# Interface edits in a nanobody against pyrimidine/purine nucleoside phosphorylase

The target was pyrimidine/purine nucleoside phosphorylase from the Patescibacteria group: MKHNIYSSGGVQNIEFTDNQSDKSVGVVDPGSYTFTTEREETVQCLTGSLEINNNQCLPGQKVVIPKGESFTISAKEASSYLCLYK

The starting nanobody, numbered sequentially along its chain, was: QVQLQESGGGLVQAGGSLRLTCALSERFLGKYVLGWFRQPPGKEREFVASLWTSSGSTHYTDSVKGRFTISRDNAENTLYLQMNSLKTEDTAVYYCAAKESRFHVILDEMDYWGQGTQVTVSS

Predicted complex (target, then binder):
């Protein structure tokens, strides 16, 4: 698995594959962060409170990001997420 | 070994065009996002454009959309930045960079950087 540190530590994640499904789990400090991807992904809030492309995403809620789109995650408090990649 | 080398910088008049070239090592044949960044005088380095090697998907910072084109020559393992309609505010040291990933990334942390090439746009 691979550990990434972004934005001077404001975003950190671990990328991994289980059951042939690519995933990452991340943590974010308060702030706004722009991600880029070439794959469709489902971003699920695990803890805290997120906004994804200006849509509220509370723990348990999900946002689908279309293939090849950049998107923004914003947090007002320390938060965490799960990403599933297609 | 990962190596990136920029070339093609120089002095150009506003409204002109310039093409930057980045020679990439063969190690970049995997799943990578490739990018161009620039550092204007007295400012922090900023994102310009990116290209995903697997899909060919591209992204640009707003100030260069419609003027700059990022592209790749698969046969030569070379990354390009075509810069048209240049403005004095495009003056900067330009860097190419790479990050290995098949997952989402934030382009403020790249794994490998070139040494930079100076672009100067005069009025």
């Amino acid at each position: 698995m691979k550990h990434n540190i972004y934005s001077s530590g404001g975003v950190q994640n671990i990328e991994f594959t289980d059951n042939q499904s690519d995933k990452s789990v991340g943590v974010v400090d308060p702030g706004s962060y722009t991600f880029t991807t070439e794959r469709e992904e489902t971003v699920q809030c695990l803890t805290g409170s997120l906004e994804i492309n200006n849509n509220q995403c509370l723990p348990g809620q999900k946002v689908v990001i279309p293939k090849g789109e950049s998107f923004t995650i914003s947090a007002k408090e320390a938060s965490s997420y799960l990403c599933l990649y297609k | 070994q990962v190596q990136l080398q920029e070339s093609g910088g120089g002095l150009v008049q506003a409204g002109g065009s310039l093409r930057l070239t980045c020679a990439l090592s063969e190690r970049f044949l995997g799943k990578y996002v490739l990018g161009w960044f620039r550092q204007p005088p007295g400012k922090e380095r900023e994102f310009v454009a990116s290209l995903w090697t697997s899909s060919g998907s591209t992204h640009y910072t707003d100030s260069v959309k419609g003027r700059f084109t990022i592209s790749r020559d698969n046969a030569e393992n070379t990354l390009y930045l075509q810069m048209n309609s240049l403005k004095t505010e495009d003056t900067a040291v330009y860097y190419c960079a790479a990050k290995e990933s098949r997952f989402h990334v934030i382009l403020d942390e790249m794994d490998y950087w070139g040494q930079g090439t100076q672009v100067t746009v005069s009025s």

All structures and binding effects described here were predicted, not measured.

1. I106L, in the binder's CDR3, made the modelled interaction stronger. Leucine kept isoleucine's contacts with target Y6, V11 and F35 and also reached Y33. Branching farther from the backbone probably suited this largely aromatic patch. Although binder H59 lost its hydrogen bond to target S70 and binder H104 lost contact with target F71, this design became the parent.

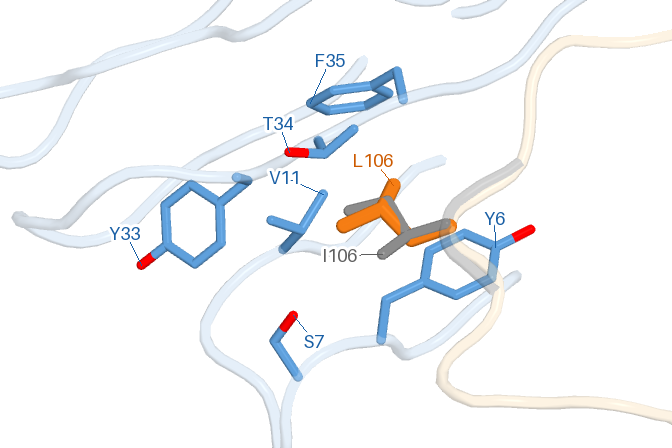
I106L beside target Y6, V11, Y33 and F35, with the old side chain gray, the new one orange and target residues blue. These views use one predicted model apiece and draw its polar contacts as dashes; the description keeps to bonds found in a majority of the models.

2. With L106A+D108G+E109D, predicted binding was weaker. Alanine no longer reached target V11 or Y33, glycine gave up aspartate's hydrogen bonds to target S7, and binder D109 still touched target Y6. Lost packing or lost hydrogen bonds could each have outweighed the contacts gained elsewhere.

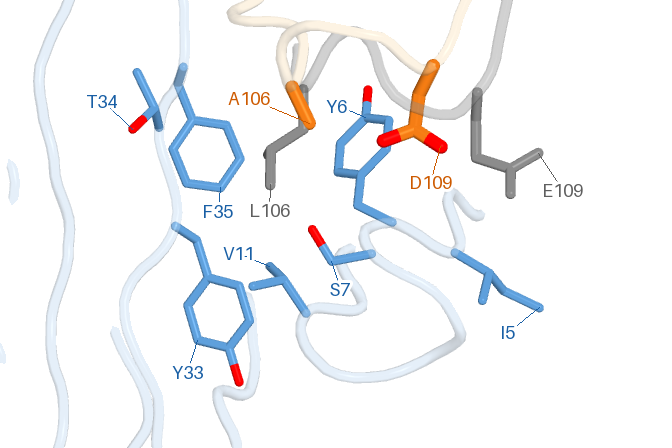
L106A and E109D near target Y6, S7, V11, Y33 and F35.

3. H59Y+F103L+H104F was predicted to diminish binding greatly, leaving no reliable bound structure. In the parent, H104 hydrogen-bonded to target N13, E41, Y81 and Y85. Phenylalanine lacks histidine's ring nitrogens, making that edit a likely culprit, although the others may have contributed.

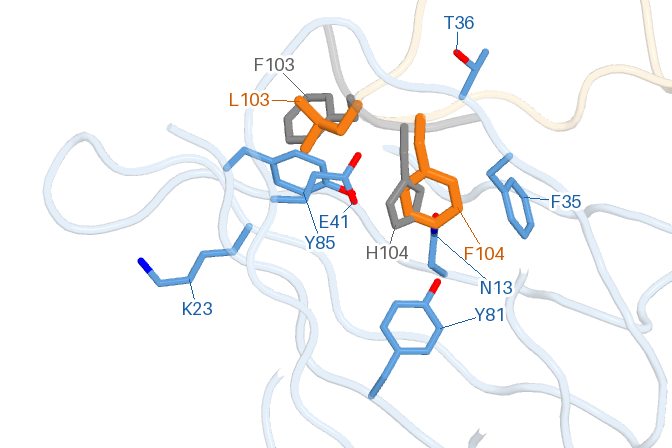
H104F and F103L among target N13, K23, E41, Y81 and Y85.

4. L106Q left the modelled interaction much weaker. Glutamine hydrogen-bonded to target S7 but lost V11 and Y33, while binder W52 and S55 lost some contacts with target T36 and E38. New polar bonds apparently could not replace leucine's hydrophobic fit.

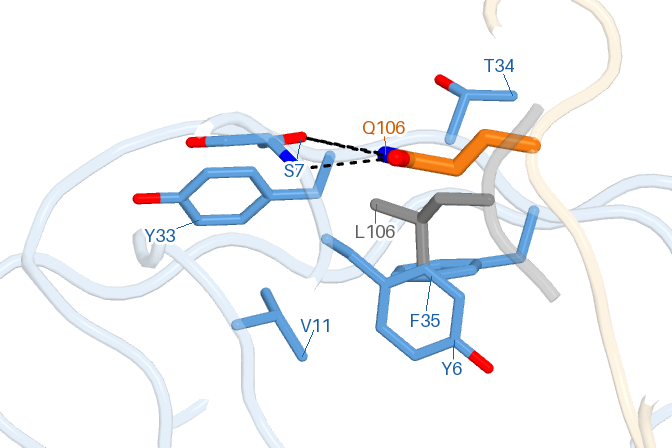
L106Q beside target Y6, S7, V11, Y33 and F35.

5. Predicted binding was far weaker for R102Q+F103E+H104F, and the binder could not be placed with confidence. The edits removed the arginine that paired with target D22, introduced an acid where phenylalanine had lain against target E15 and D22, and again replaced the histidine. Any of these could have been damaging.

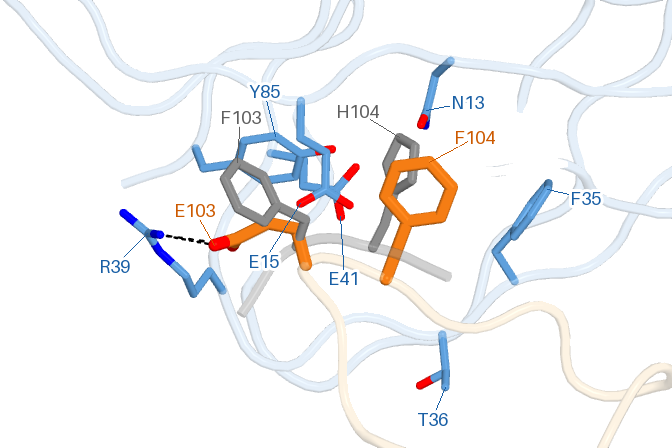
H104F and F103E near target N13, E15, R39, E41 and Y85.

6. W52D, in CDR2, was predicted to diminish binding sharply and gave no dependable complex. Tryptophan had covered target T36, T37 and E38 and hydrogen-bonded to T36. Aspartate offers far less surface and was probably repelled by target E38.

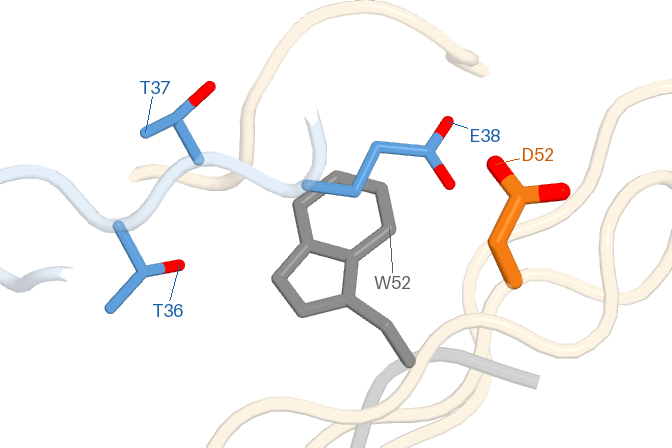
W52D next to target T36, T37 and E38.

7. The modelled interaction got much weaker with S54N+S55D+L107S, and the binding geometry became uncertain. Binder S55 had hydrogen-bonded to target E38, so aspartate plausibly replaced attraction with repulsion. Serine at binder position 107 also removed the leucine that had rested on target T36.

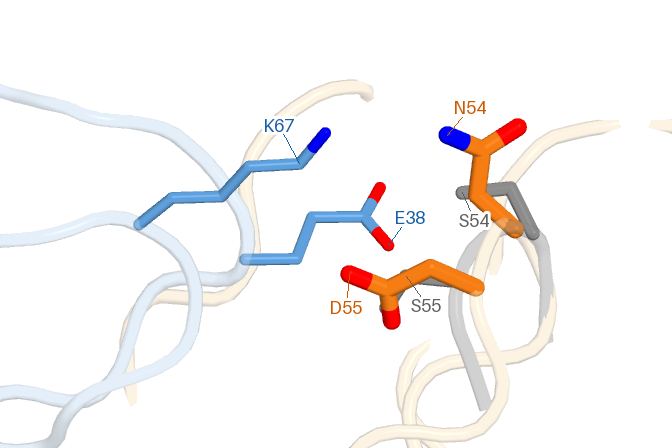
S55D and S54N, laid onto the parent's pose, near target E38 and K67.

8. V105Y+L107Q+D108E gave far weaker predicted binding, with no trustworthy arrangement of the chains. In the parent, V105 bonded backbone to backbone with target T36, L107 leaned on that threonine, and D108 bonded to target S7. Bulky tyrosine might have disrupted the backbone pairing, but its effect was not isolated.

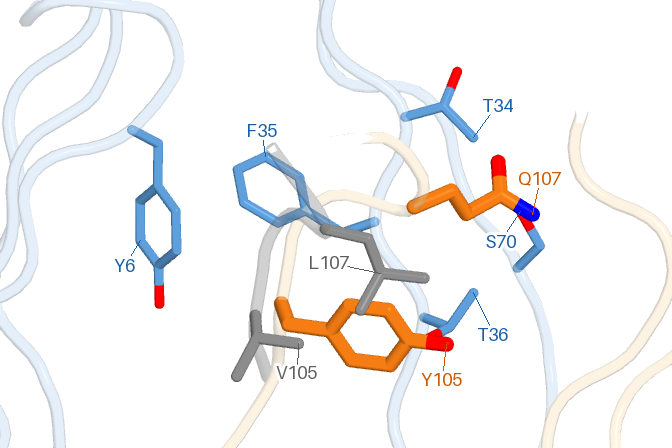
V105Y and L107Q near target Y6, T34, F35 and T36.

9. For S101Y+V105Q+E109F, the modelled interaction was much weaker. Binder Q105 kept the backbone bond to target T36, F109 still met target Y6, and Y101 gained a hydrogen bond to target E38. Binder W52 and R102 lost hydrogen bonds to target T36 and T17, respectively, but the contacts did not clearly explain so large a drop.

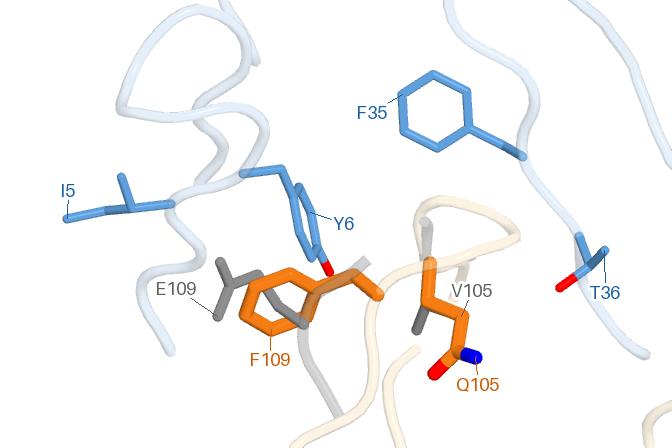
V105Q and E109F beside target I5, Y6, F35 and T36.

10. K99E was predicted to diminish binding severely, and no convincing complex emerged. Lysine had sat near target K2, so reversing its charge might have seemed helpful. However, it also lay against target Y6 and may have supported the shape of CDR3; the cause remained unclear.

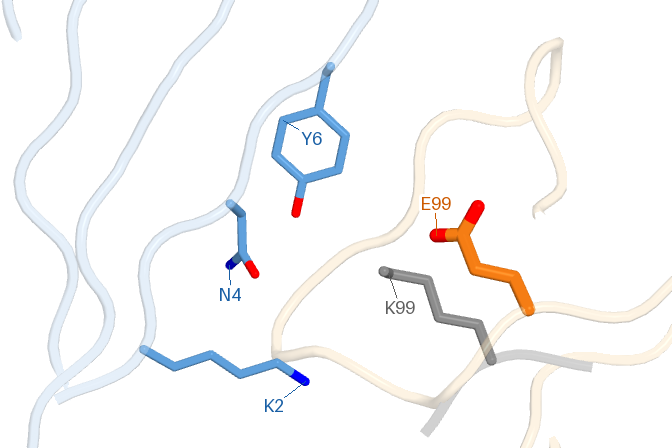
K99E near target K2, N4 and Y6.

11. H59Q+F103N+D108F made predicted binding far weaker and left the binder's placement unresolved. Asparagine probably could not cover target E15, D22, K23 and Y85 as the aromatic ring had. Phenylalanine at binder position 108 also had no polar side chain for target S7, so blame could not be assigned to one edit.

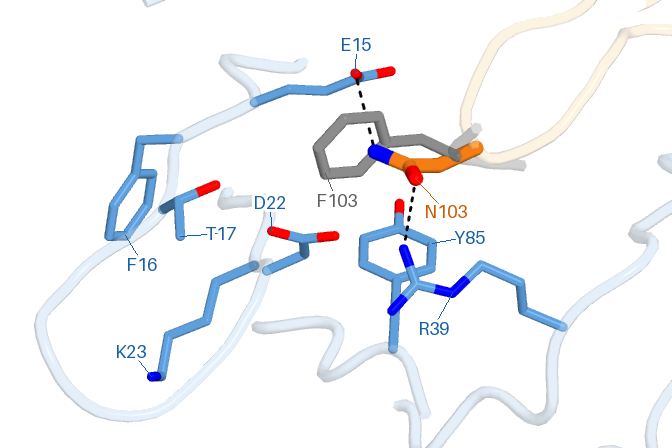
F103N among target E15, D22, K23 and Y85.

12. With S57D, the modelled interaction became much weaker, with no reliable docking. Serine had only grazed target G68, so lost contact explained little. A negative charge near target E38 was the more plausible problem, and the I106L design remained the parent.

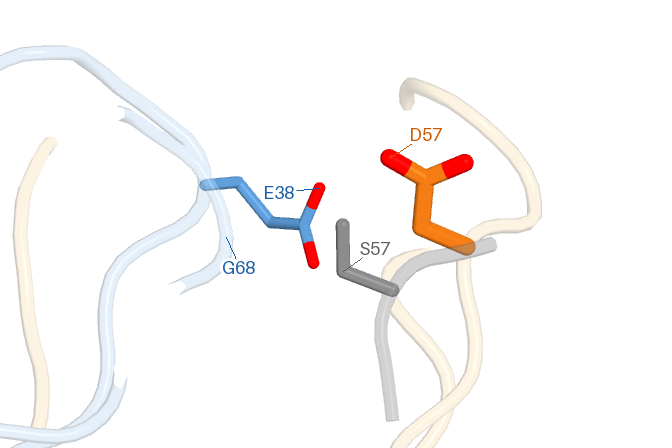
S57D near target E38 and G68.

13. S57I+S101K+L107I was predicted to boost binding. Binder I57 settled against target E38 and G68, K101 formed a salt bridge with target E38, and I107 added packing and a backbone hydrogen bond with target T34. Each could have helped offset the loss of contacts between binder K99 and target Y6 and between binder R102 and target T17. All three edits were carried forward.

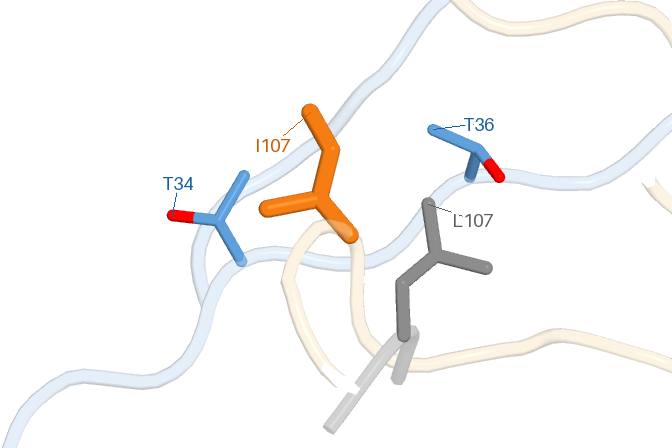
L107I beside target T34 and T36.

14. G30S, in CDR1, left predicted binding about the same. Neither glycine nor serine made lasting contact with the target, consistent with a position outside the interface. The edit was not kept.

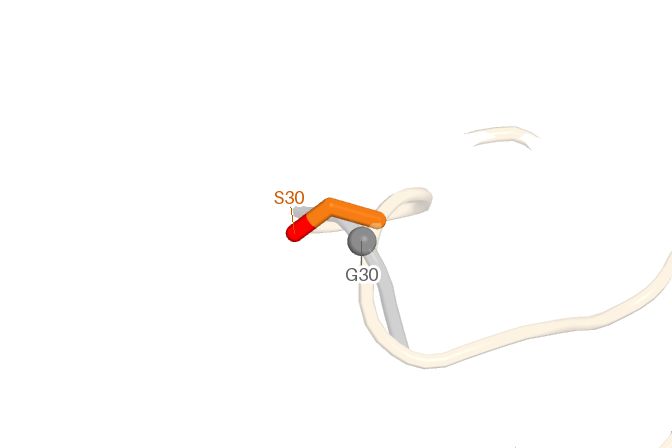
G30S, with no target residue close enough to draw.

15. The modelled interaction got stronger with T53G+K101R+M110Y, which became the parent. Arginine preserved the salt bridge to target E38, and binder H104 gained contact with target T37. Binder positions 53 and 110 made no consistent target contact before or after. Arginine's broader charged group or a change in loop shape might have helped, but the contacts did not distinguish these.

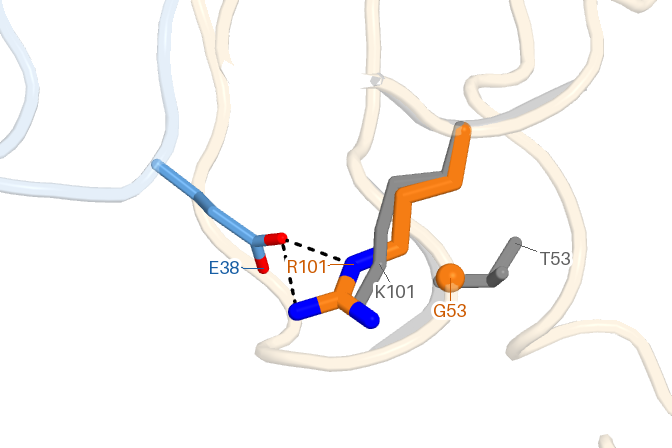
K101R and T53G with target E38.

16. Predicted binding was much weaker after T58N+R102W+I107V. The parent's R102 now lay against target K2, N4 and E15 and hydrogen-bonded to N4, whereas tryptophan touched only K2. Binder H104 also lost its bond to target N13. Valine retained isoleucine's contacts and binder T58 had been peripheral, so R102W was the likeliest cause, though untested alone.

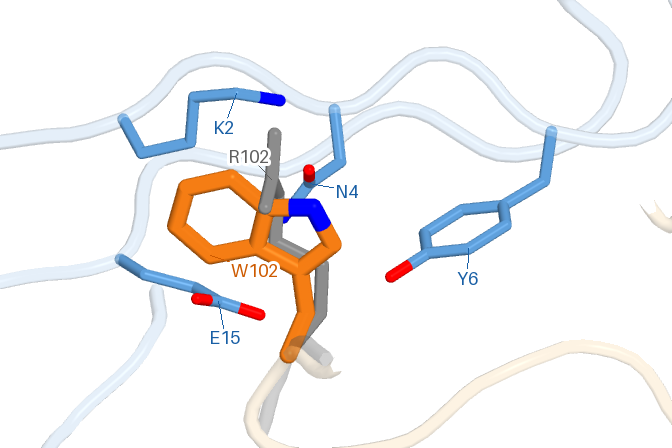
R102W near target K2, N4, Y6 and E15.

17. S55R+F103L+I107F was predicted to diminish binding greatly, yielding no credible bound structure. Arginine may have been too large for serine's place against target E38, despite its complementary charge. Leucine removed the ring that met target E15 and Y85, and phenylalanine may have crowded target T34 and T36. The parent was retained.

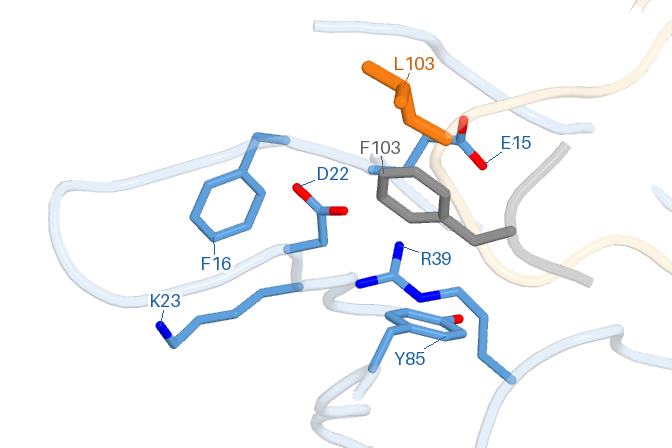
F103L, laid onto the parent's pose, among target E15, D22, K23 and Y85.

Design 15 was the best overall, with a confidently modelled interface and far stronger predicted binding than the start. It carried T53G+S57I+S101R+I106L+L107I+M110Y: QVQLQESGGGLVQAGGSLRLTCALSERFLGKYVLGWFRQPPGKEREFVASLWGSSGITHYTDSVKGRFTISRDNAENTLYLQMNSLKTEDTAVYYCAAKERRFHVLIDEYDYWGQGTQVTVSS

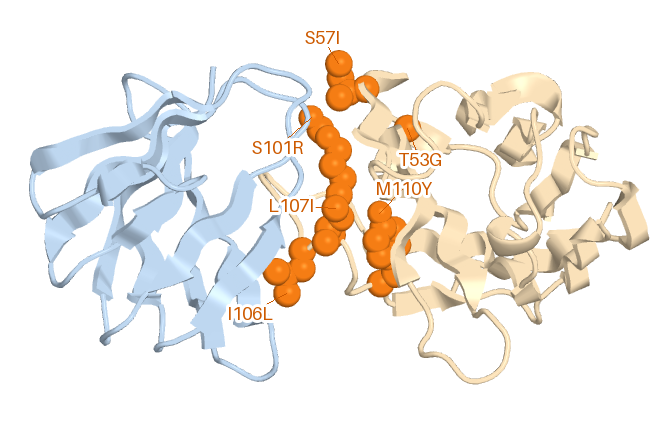
The final complex, with the target pale blue, the binder pale orange and side chains that differ from the start as orange spheres.

The predictions favored a binder whose CDR3 ran alongside the target backbone, with V105 and I107 hydrogen-bonding to target T36 and T34. Binder position 106 preferred hydrophobic leucine against target Y6, Y33 and F35. Binder H104 supplied a polar ring for target N13, E41 and Y85, F103 an aromatic face for target E15, D22, K23 and Y85, and R102 a long polar side chain for target N4 and E15. Every design replacing any of those three fared far worse, though always alongside other edits.

Around target E38, the predictions favored a large aromatic at binder position 52, small hydrogen-bonding serines at 54 and 55, isoleucine at 57 and a positive charge at 101, with the evidence for the serines, isoleucine and charge coming from combined edits. They argued against acids at binder positions 52, 55, 57 and 99, and against a small or polar residue at 106. An added hydrogen bond or an apparently better charge match was no guarantee of stronger predicted binding when it cost existing packing.